Scientist: Here is the target, a bacterial GIY-YIG nuclease family protein: MFEERFSNWSVWSKRNELAGVRYPGIYVCAIGLGIEHGEPFSWRNEVVYIGMTNSKAGLKGRLQQFDRTWVGAPKHGGADRVRYKHQDYDALLKQLFVAVASFECSVTSNEPGDLRVMGEVAKFEYECMARFVEEHGELPEFNNKKASPKYSLTVARGS

And the starting design, a 64-residue minibinder: SREELLRQIRLEMFPIAEFLADLLQIAEDAGPGGENAAENAAEYAERRREFDRLFDRWVEVLNQ

Folding the sequences together gives this model.
């Protein structure tokens, strides 16, 4: 059930082609030159983060929020915005890849079926982490760093 | 090495980007005038400055 739940790998710039992203689910980020757009998902060495969203905006909204933090706001420059910095952000993102596993449900619904699917999303996140540890001996590097207040609101503000 | 330094800076930037995205999600969920808005905006600004400082350093190393 694991690998078959995921989309093929998408280069970050083409992430809008991913299906099912209006729903909650799991996203997996990888960084590396050896990944090709469209290749089947696998738990490869280049994986750096396993993330989850159960928000109303779904995977699409989460990926858009993440994108905004990398690209920077248009307000960083005017019509003659600093081209060097803009191109540097593009260069930074060219090796970023994402794959998603979406879970069709309504996150605002109290129907028993929707609640159970939301539970499956949470369970699947832990199953993915366990699967990665089985293959690589440790969590993805960024998941390990989330124990720090610098990288987690829960840790920064207390459990 | 130069390549190792570039890699380490990117590795530091990624989780800050995720943290910034978490703050954006909290703001979206809370709506206008939501709980902790001022505190979250201050945290966002501080972490945004850190992210931008790391990015400037990454560019500097890249151009060495």

How does it sit?

Colleague: Two helices meet the target. On helix 1, Phe14 nestles among target residues including Ile31, Tyr49, Phe66, Trp70 and Phe142, while Glu18 and Asp22 pair with target Arg62. On helix 2, Phe55 and Trp58 rest on target Leu92. All structures and binding effects here are model predictions, not experimental findings.

Scientist: Does R10H+R47E+F55Y favour or disfavour binding?

Colleague: It's predicted to disfavour it. In the parent, our best design so far, Arg10 hydrogen-bonds to target Gln95, Arg47 to target backbone at Pro149 and Lys150, and Phe55 touches target Tyr89. The variant has no reliable pose, so I can't single out a swap.

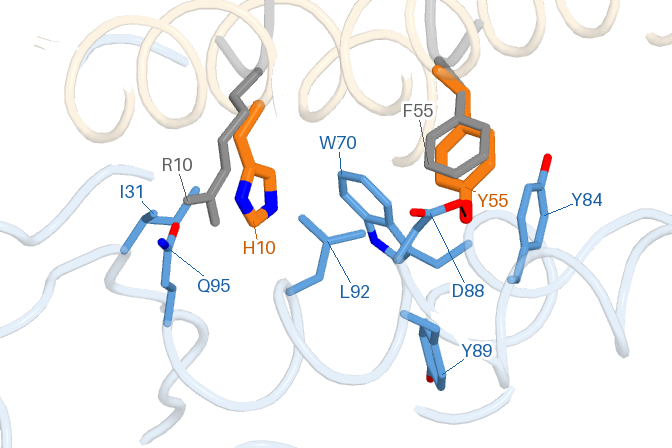
F55Y and R10H near target Tyr89, Leu92 and Gln95, with old side chains gray, new ones orange and target residues blue. The close-ups each come from a single predicted structure, whose polar contacts are dashed; a bond that most other predictions lack is treated as absent in the text.

Scientist: Any binding penalty from M13F+L24F+R48N?

Colleague: Yes, a predicted penalty. Met13 lies against target Trp70 and Leu92, Leu24 against target Gln65, and Arg48 bonds to target Thr69's backbone. The rings may crowd, or asparagine fall short, but the variant's placement is uncertain.

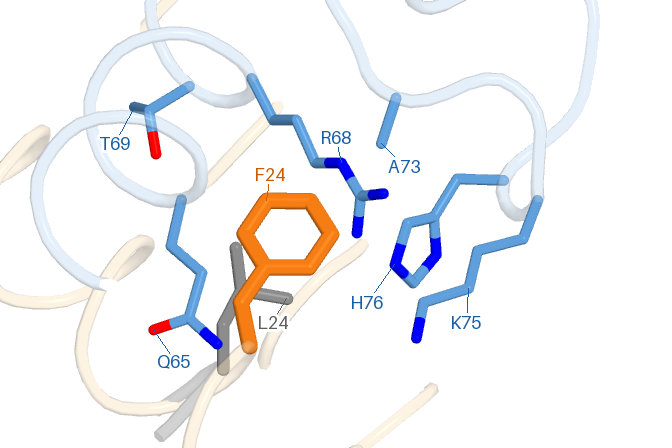
L24F near target Gln65, Arg68 and Thr69.

Scientist: What does L11D+E18D+L20F do to binding?

Colleague: It weakens predicted binding. Helix 1 gains a charge where Leu11 met target Phe142, a shorter acid opposite target Arg62, and bulk beside target Thr69. Any could hurt, and there's no dependable pose to consult.

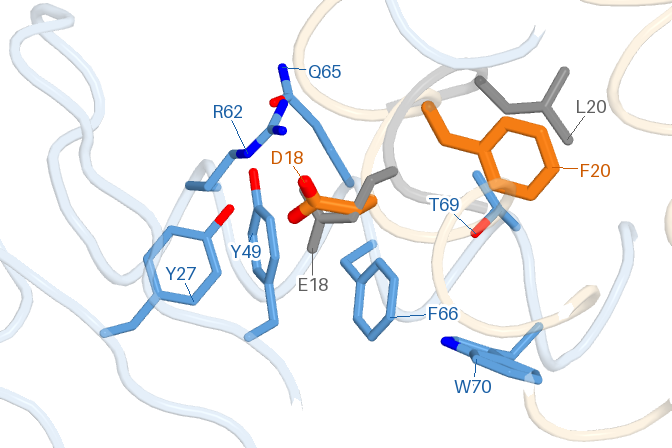
E18D and L20F, laid onto the parent's pose, near target Tyr27, Arg62 and Thr69.

Scientist: With R10V+A17G+N40D, does the binder hold on any differently?

Colleague: Not really; it's predicted to be about the same, so the parent stays. Val10 trades a hydrogen bond to target Gln95 for contact with Ile31. Gly17 loses packing against target Phe66 and Trp70, while Asp40 turns a hydrogen bond with target Arg157 into a salt bridge. Gains and losses may cancel.

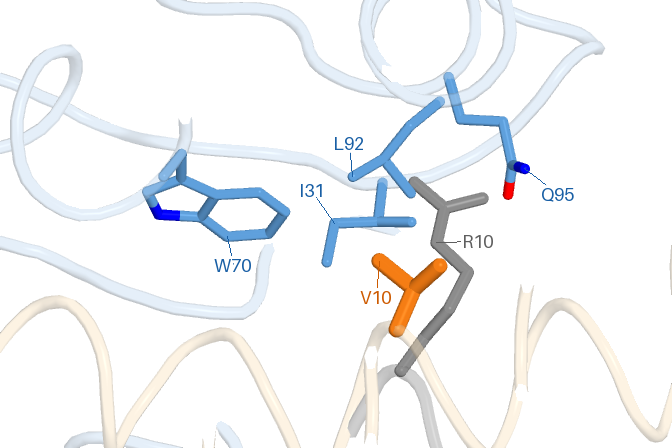
R10V near target Ile31, Leu92 and Gln95.

Scientist: Does L62Y weaken binding?

Colleague: No, modelled binding looks unaffected. Leu62, near the end of helix 2, has no steady partner, whereas tyrosine reaches target Ala91. Contacts elsewhere come and go, and the swap isn't kept.

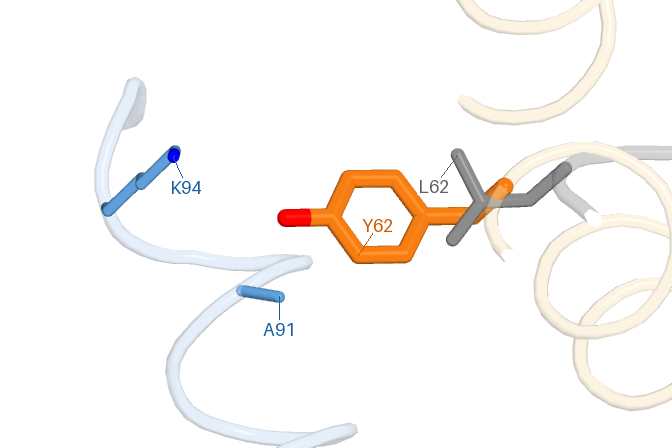
L62Y near target Ala91 and Lys94.

Scientist: Is E18R favourable or unfavourable?

Colleague: Favourable in the prediction, and it becomes the parent. Glu18's links to target Tyr27 and Arg62 give way to Arg18's hydrogen bonds with target Tyr49 and the Phe142 backbone. Packing against target Tyr49 and Phe66 survives. Arginine's length plausibly lets it lie along those rings while reaching new polar partners.

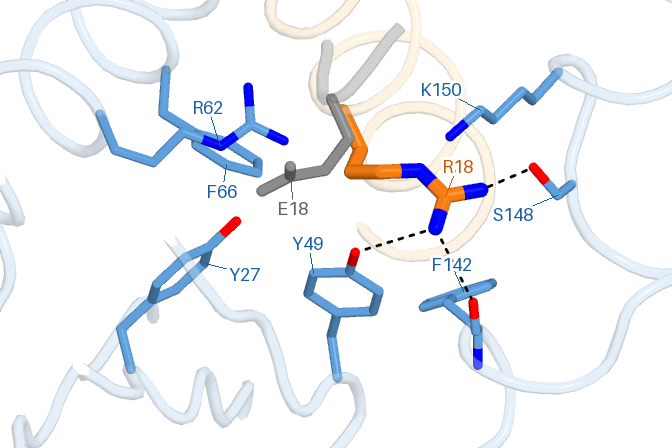
E18R among target Tyr49, Arg62, Phe66 and Phe142.

Scientist: Is there a penalty for I16M+R48D+N63D?

Colleague: Yes, a large computed one. Met16 gains contact with target Tyr151, but Asp48 abandons target Thr69 for a salt bridge with Arg83, Asp63 sits near the like charge of target Asp88, and the binder shifts. Repulsion or the lost backbone bond may outweigh the gains.

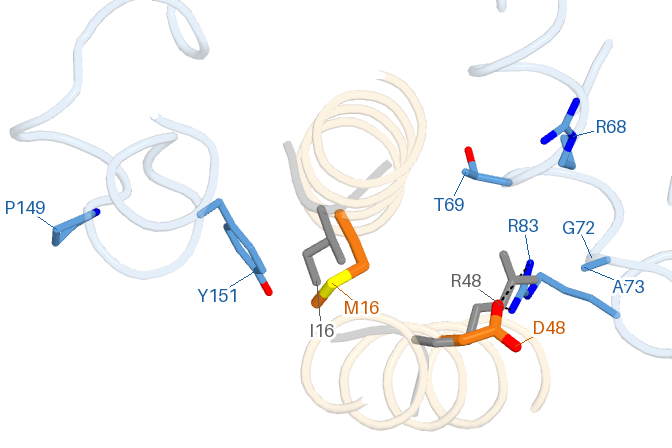
R48D and I16M near target Thr69, Arg83 and Tyr151.

Scientist: What does D22N do?

Colleague: It weakens predicted binding. The salt bridge to target Arg62 becomes a hydrogen bond from a neutral amide. Losing that charge attraction probably costs more than new packing on target Tyr151 returns.

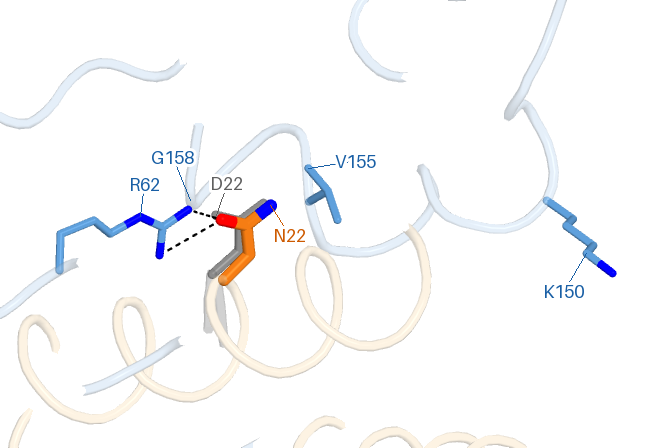
D22N near target Arg62 and Lys150.

Scientist: Does F14I+R18Y+F55L change the binder's hold?

Colleague: Yes, it's expected to lose hold badly, and no trustworthy pose emerges. Isoleucine may underfill the hydrophobic pocket that Phe14 occupies, but Arg18's hydrogen-bonding tip and Phe55's ring go too, so blame can't be assigned.

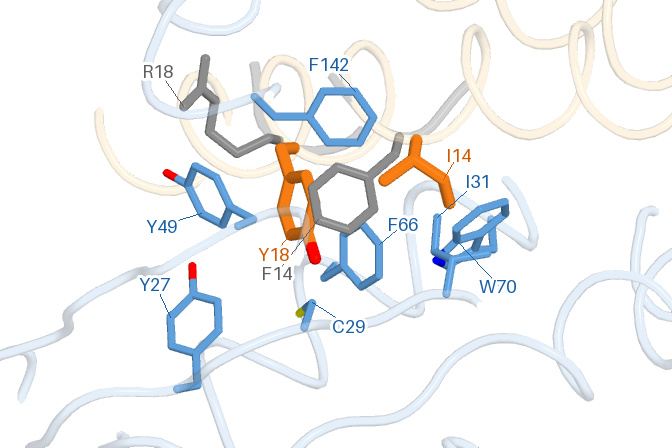
F14I and R18Y among target Tyr49, Phe66, Trp70 and Phe142.

Scientist: Does F51K+F55M+L62Y weaken binding?

Colleague: No, it greatly strengthens predicted binding, and all three helix 2 swaps carry forward. Lys51 still touches target Thr69, but hydrogen-bonds to the backbone of target Trp70, against which Phe51 packed. Flexible Met55 keeps target Leu92 and trades Asp88 and Tyr89 for Tyr84. Tyr62 reaches target Ala91. L62Y alone was neutral earlier, suggesting that the other swaps, or the combination, matter.

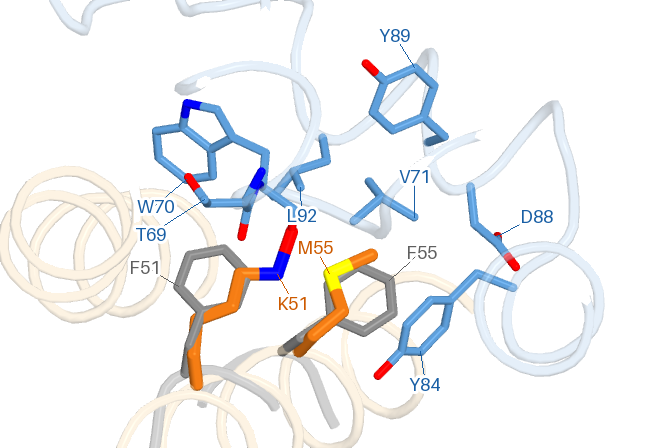
F55M and F51K near target Thr69, Trp70, Tyr84 and Leu92.

Scientist: Does F14L+D52W+W58V help or hinder?

Colleague: It's predicted to hinder severely. It shrinks Phe14 in the pocket and Trp58 over target Ala91 and Leu92, and adds bulk near target Tyr84. Lost aromatic packing is a reasonable guess, though the variant can't be placed with confidence.

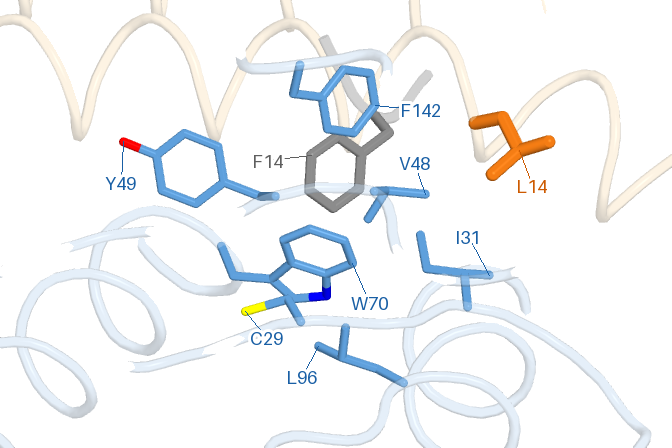
F14L among target Ile31, Val48, Trp70 and Phe142.

Scientist: Any penalty from D22N on this parent?

Colleague: Yes, a predicted penalty again. The salt bridge with target Arg62 is reduced to a hydrogen bond, and a new touch on target Ala156 apparently doesn't compensate.

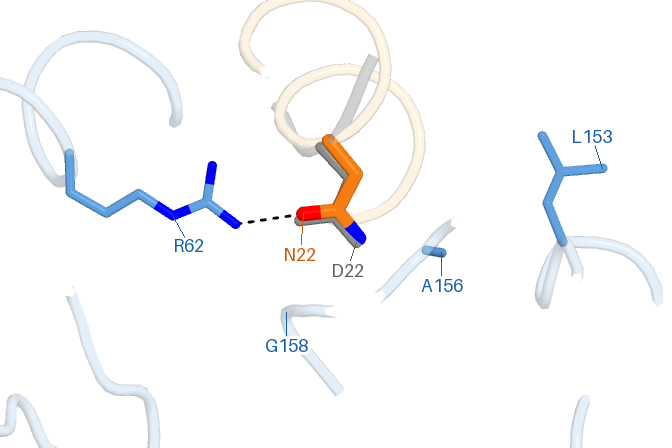
D22N near target Arg62, Leu153 and Ala156.

Scientist: What does E3D do to binding?

Colleague: Nothing notable; computed binding holds steady, and the parent stays. Glu3, at the start of helix 1, only grazes target Leu33 and Gln95, so shortening it seems to forfeit little.

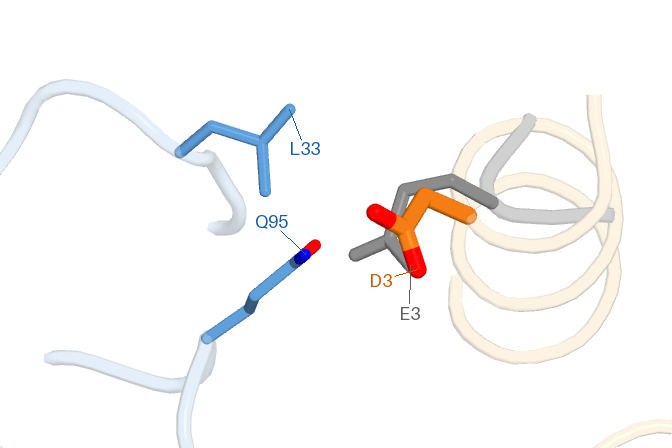
E3D near target Leu33 and Gln95.

Scientist: If we swap in R18L+K51L+D52E, is the hold different?

Colleague: Yes, it's modelled as much weaker. Leu18 still lies against target Tyr49 and Phe66, but loses Arg18's bond to the target backbone, at Tyr151 in this parent. Leu51 likewise loses the bond to target Trp70, and Glu52 has no steady partner. Hydrophobic side chains seem a poor substitute for those polar links.

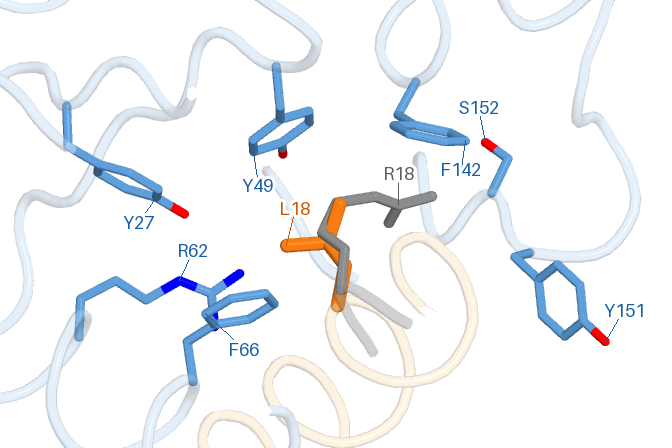
R18L among target Tyr49, Phe66 and Tyr151.

Scientist: Does W58Y weaken binding?

Colleague: Yes, sharply, in the prediction. Trp58 spans target Ala91 and Leu92, while tyrosine keeps only the latter, and binder Asn63 loses its hydrogen bond to target Asp88. Tryptophan's broader face probably covers this stretch of helix better.

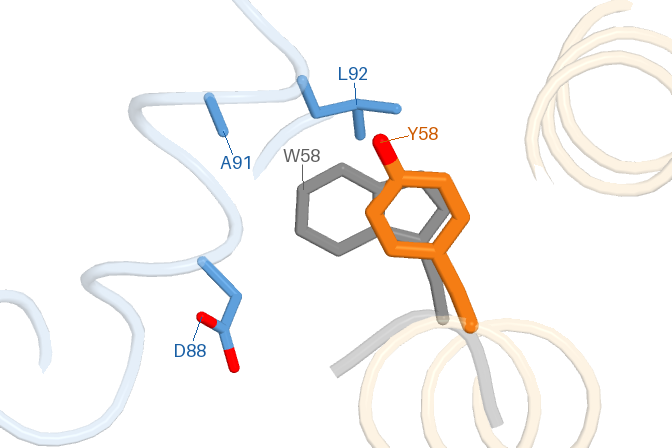
W58Y near target Asp88, Ala91 and Leu92.

Scientist: Does F19I favour or disfavour binding?

Colleague: It strongly disfavours predicted binding. Phe19 lies across target Tyr151, Ser152 and Leu153, while isoleucine merely brushes the first. Binder Ile16, Arg47 and Glu50 also lose target Tyr151, suggesting that the ring holds that segment in place for its neighbours.

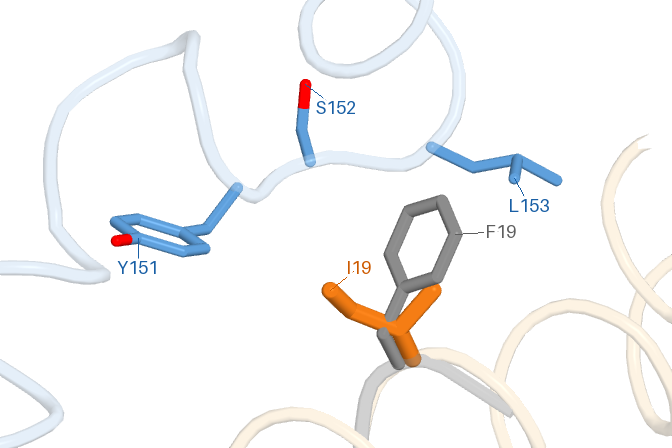
F19I near target Tyr151, Ser152 and Leu153.

Scientist: Any cost to M13I+N36F+V59A?

Colleague: Yes, a computed penalty. Ile13 keeps target Trp70 but loses Leu92, and Ala59 no longer reaches target Tyr84 or Asp88. Binder loop position 36 has no steady contact either way, so lost packing is the likelier cause.

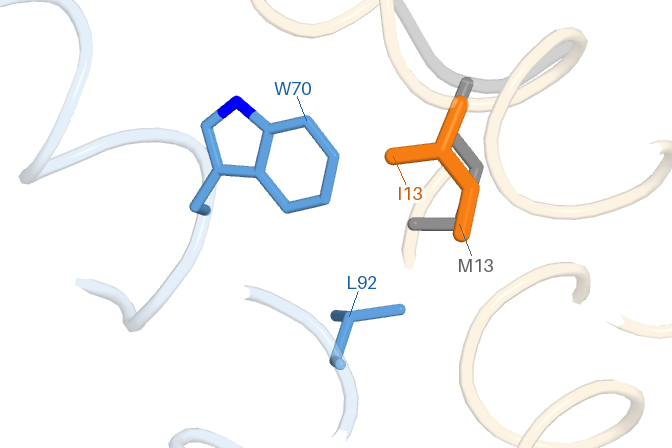
M13I near target Trp70 and Leu92.

Scientist: What does R18F+L20G+R48N do?

Colleague: It greatly weakens predicted binding, leaving the pose unclear. Both arginines bond to target backbone in the parent, and Leu20 rests on target Thr69. Those contacts are at risk, and glycine may also loosen helix 1.

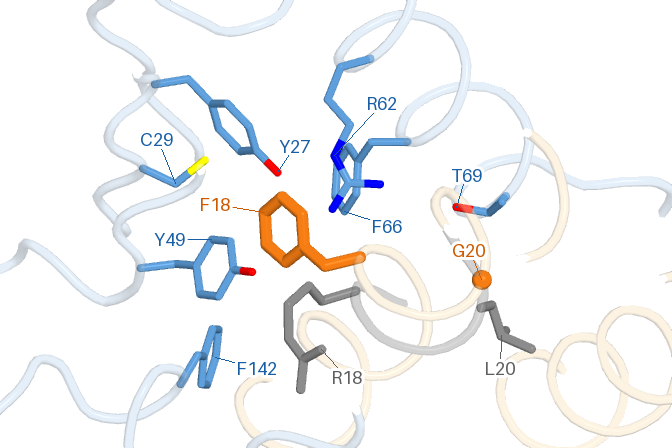
R18F and L20G near target Tyr49, Phe66 and Thr69.

Scientist: With R10V+D22N+L24D, does it hold on differently?

Colleague: Yes, it's predicted to hold better, and becomes the parent. Val10 keeps packing against target Ile31 and Leu92 without arginine's hydrogen bonds, Asn22 hydrogen-bonds to target Arg62 in place of the salt bridge, and Asp24 only skims target Gln65 and Thr69, where leucine packed. Elsewhere, Phe14 regains target Leu96 and Ala17 target Phe66. The contacts don't clearly explain the gain, especially as D22N alone was unfavourable on both parents.

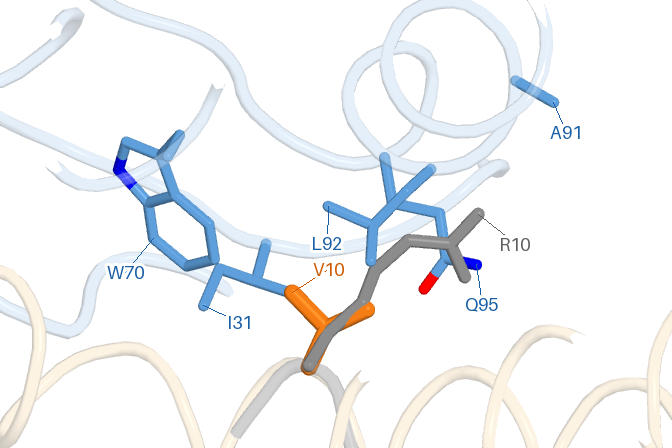
R10V near target Ile31, Ala91, Leu92 and Gln95.

Scientist: Which design comes out best overall?

Colleague: That one, carrying R10V+E18R+D22N+L24D+F51K+F55M+L62Y. It has a confidently modelled interface and is predicted to bind far better than the start: SREELLRQIVLEMFPIARFLANLDQIAEDAGPGGENAAENAAEYAERRREKDRLMDRWVEVYNQ

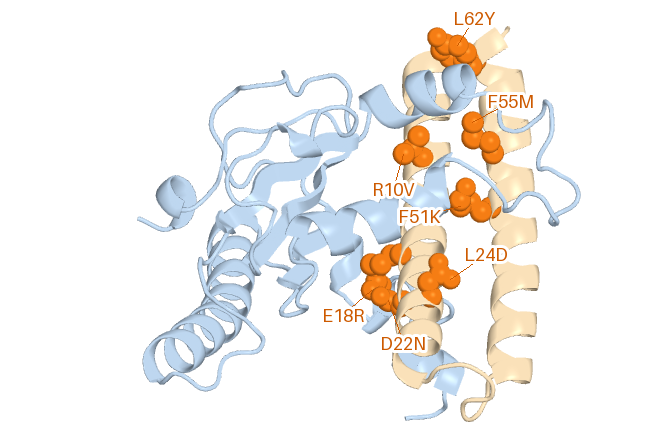
The final complex, with the target pale blue, the binder pale orange and side chains that differ from the start as orange spheres.

Scientist: So what does this target want from a binder?

Colleague: The predictions favour broad aromatic side chains: Phe19 on target Tyr151 and Leu153, and Trp58 on target Ala91 and Leu92, each supported by a single swap. Phe14 fills the hydrophobic pocket, though it changed only alongside other residues. They also favour long side chains whose polar tips reach target backbone: Arg18 and, less certainly, Lys51, which arrived with Met55 and Tyr62.

They argue against shrinking those aromatics, replacing Arg18 with a hydrophobic or aromatic residue, or trimming the packing at binder positions 13 and 59, although much of that evidence comes from combined swaps. The same caution applies to placing an acid beside target Asp88. Opposite target Arg62, aspartate is favoured over asparagine when binder position 22 changes alone; asparagine features in a gain only alongside Val10 and Asp24.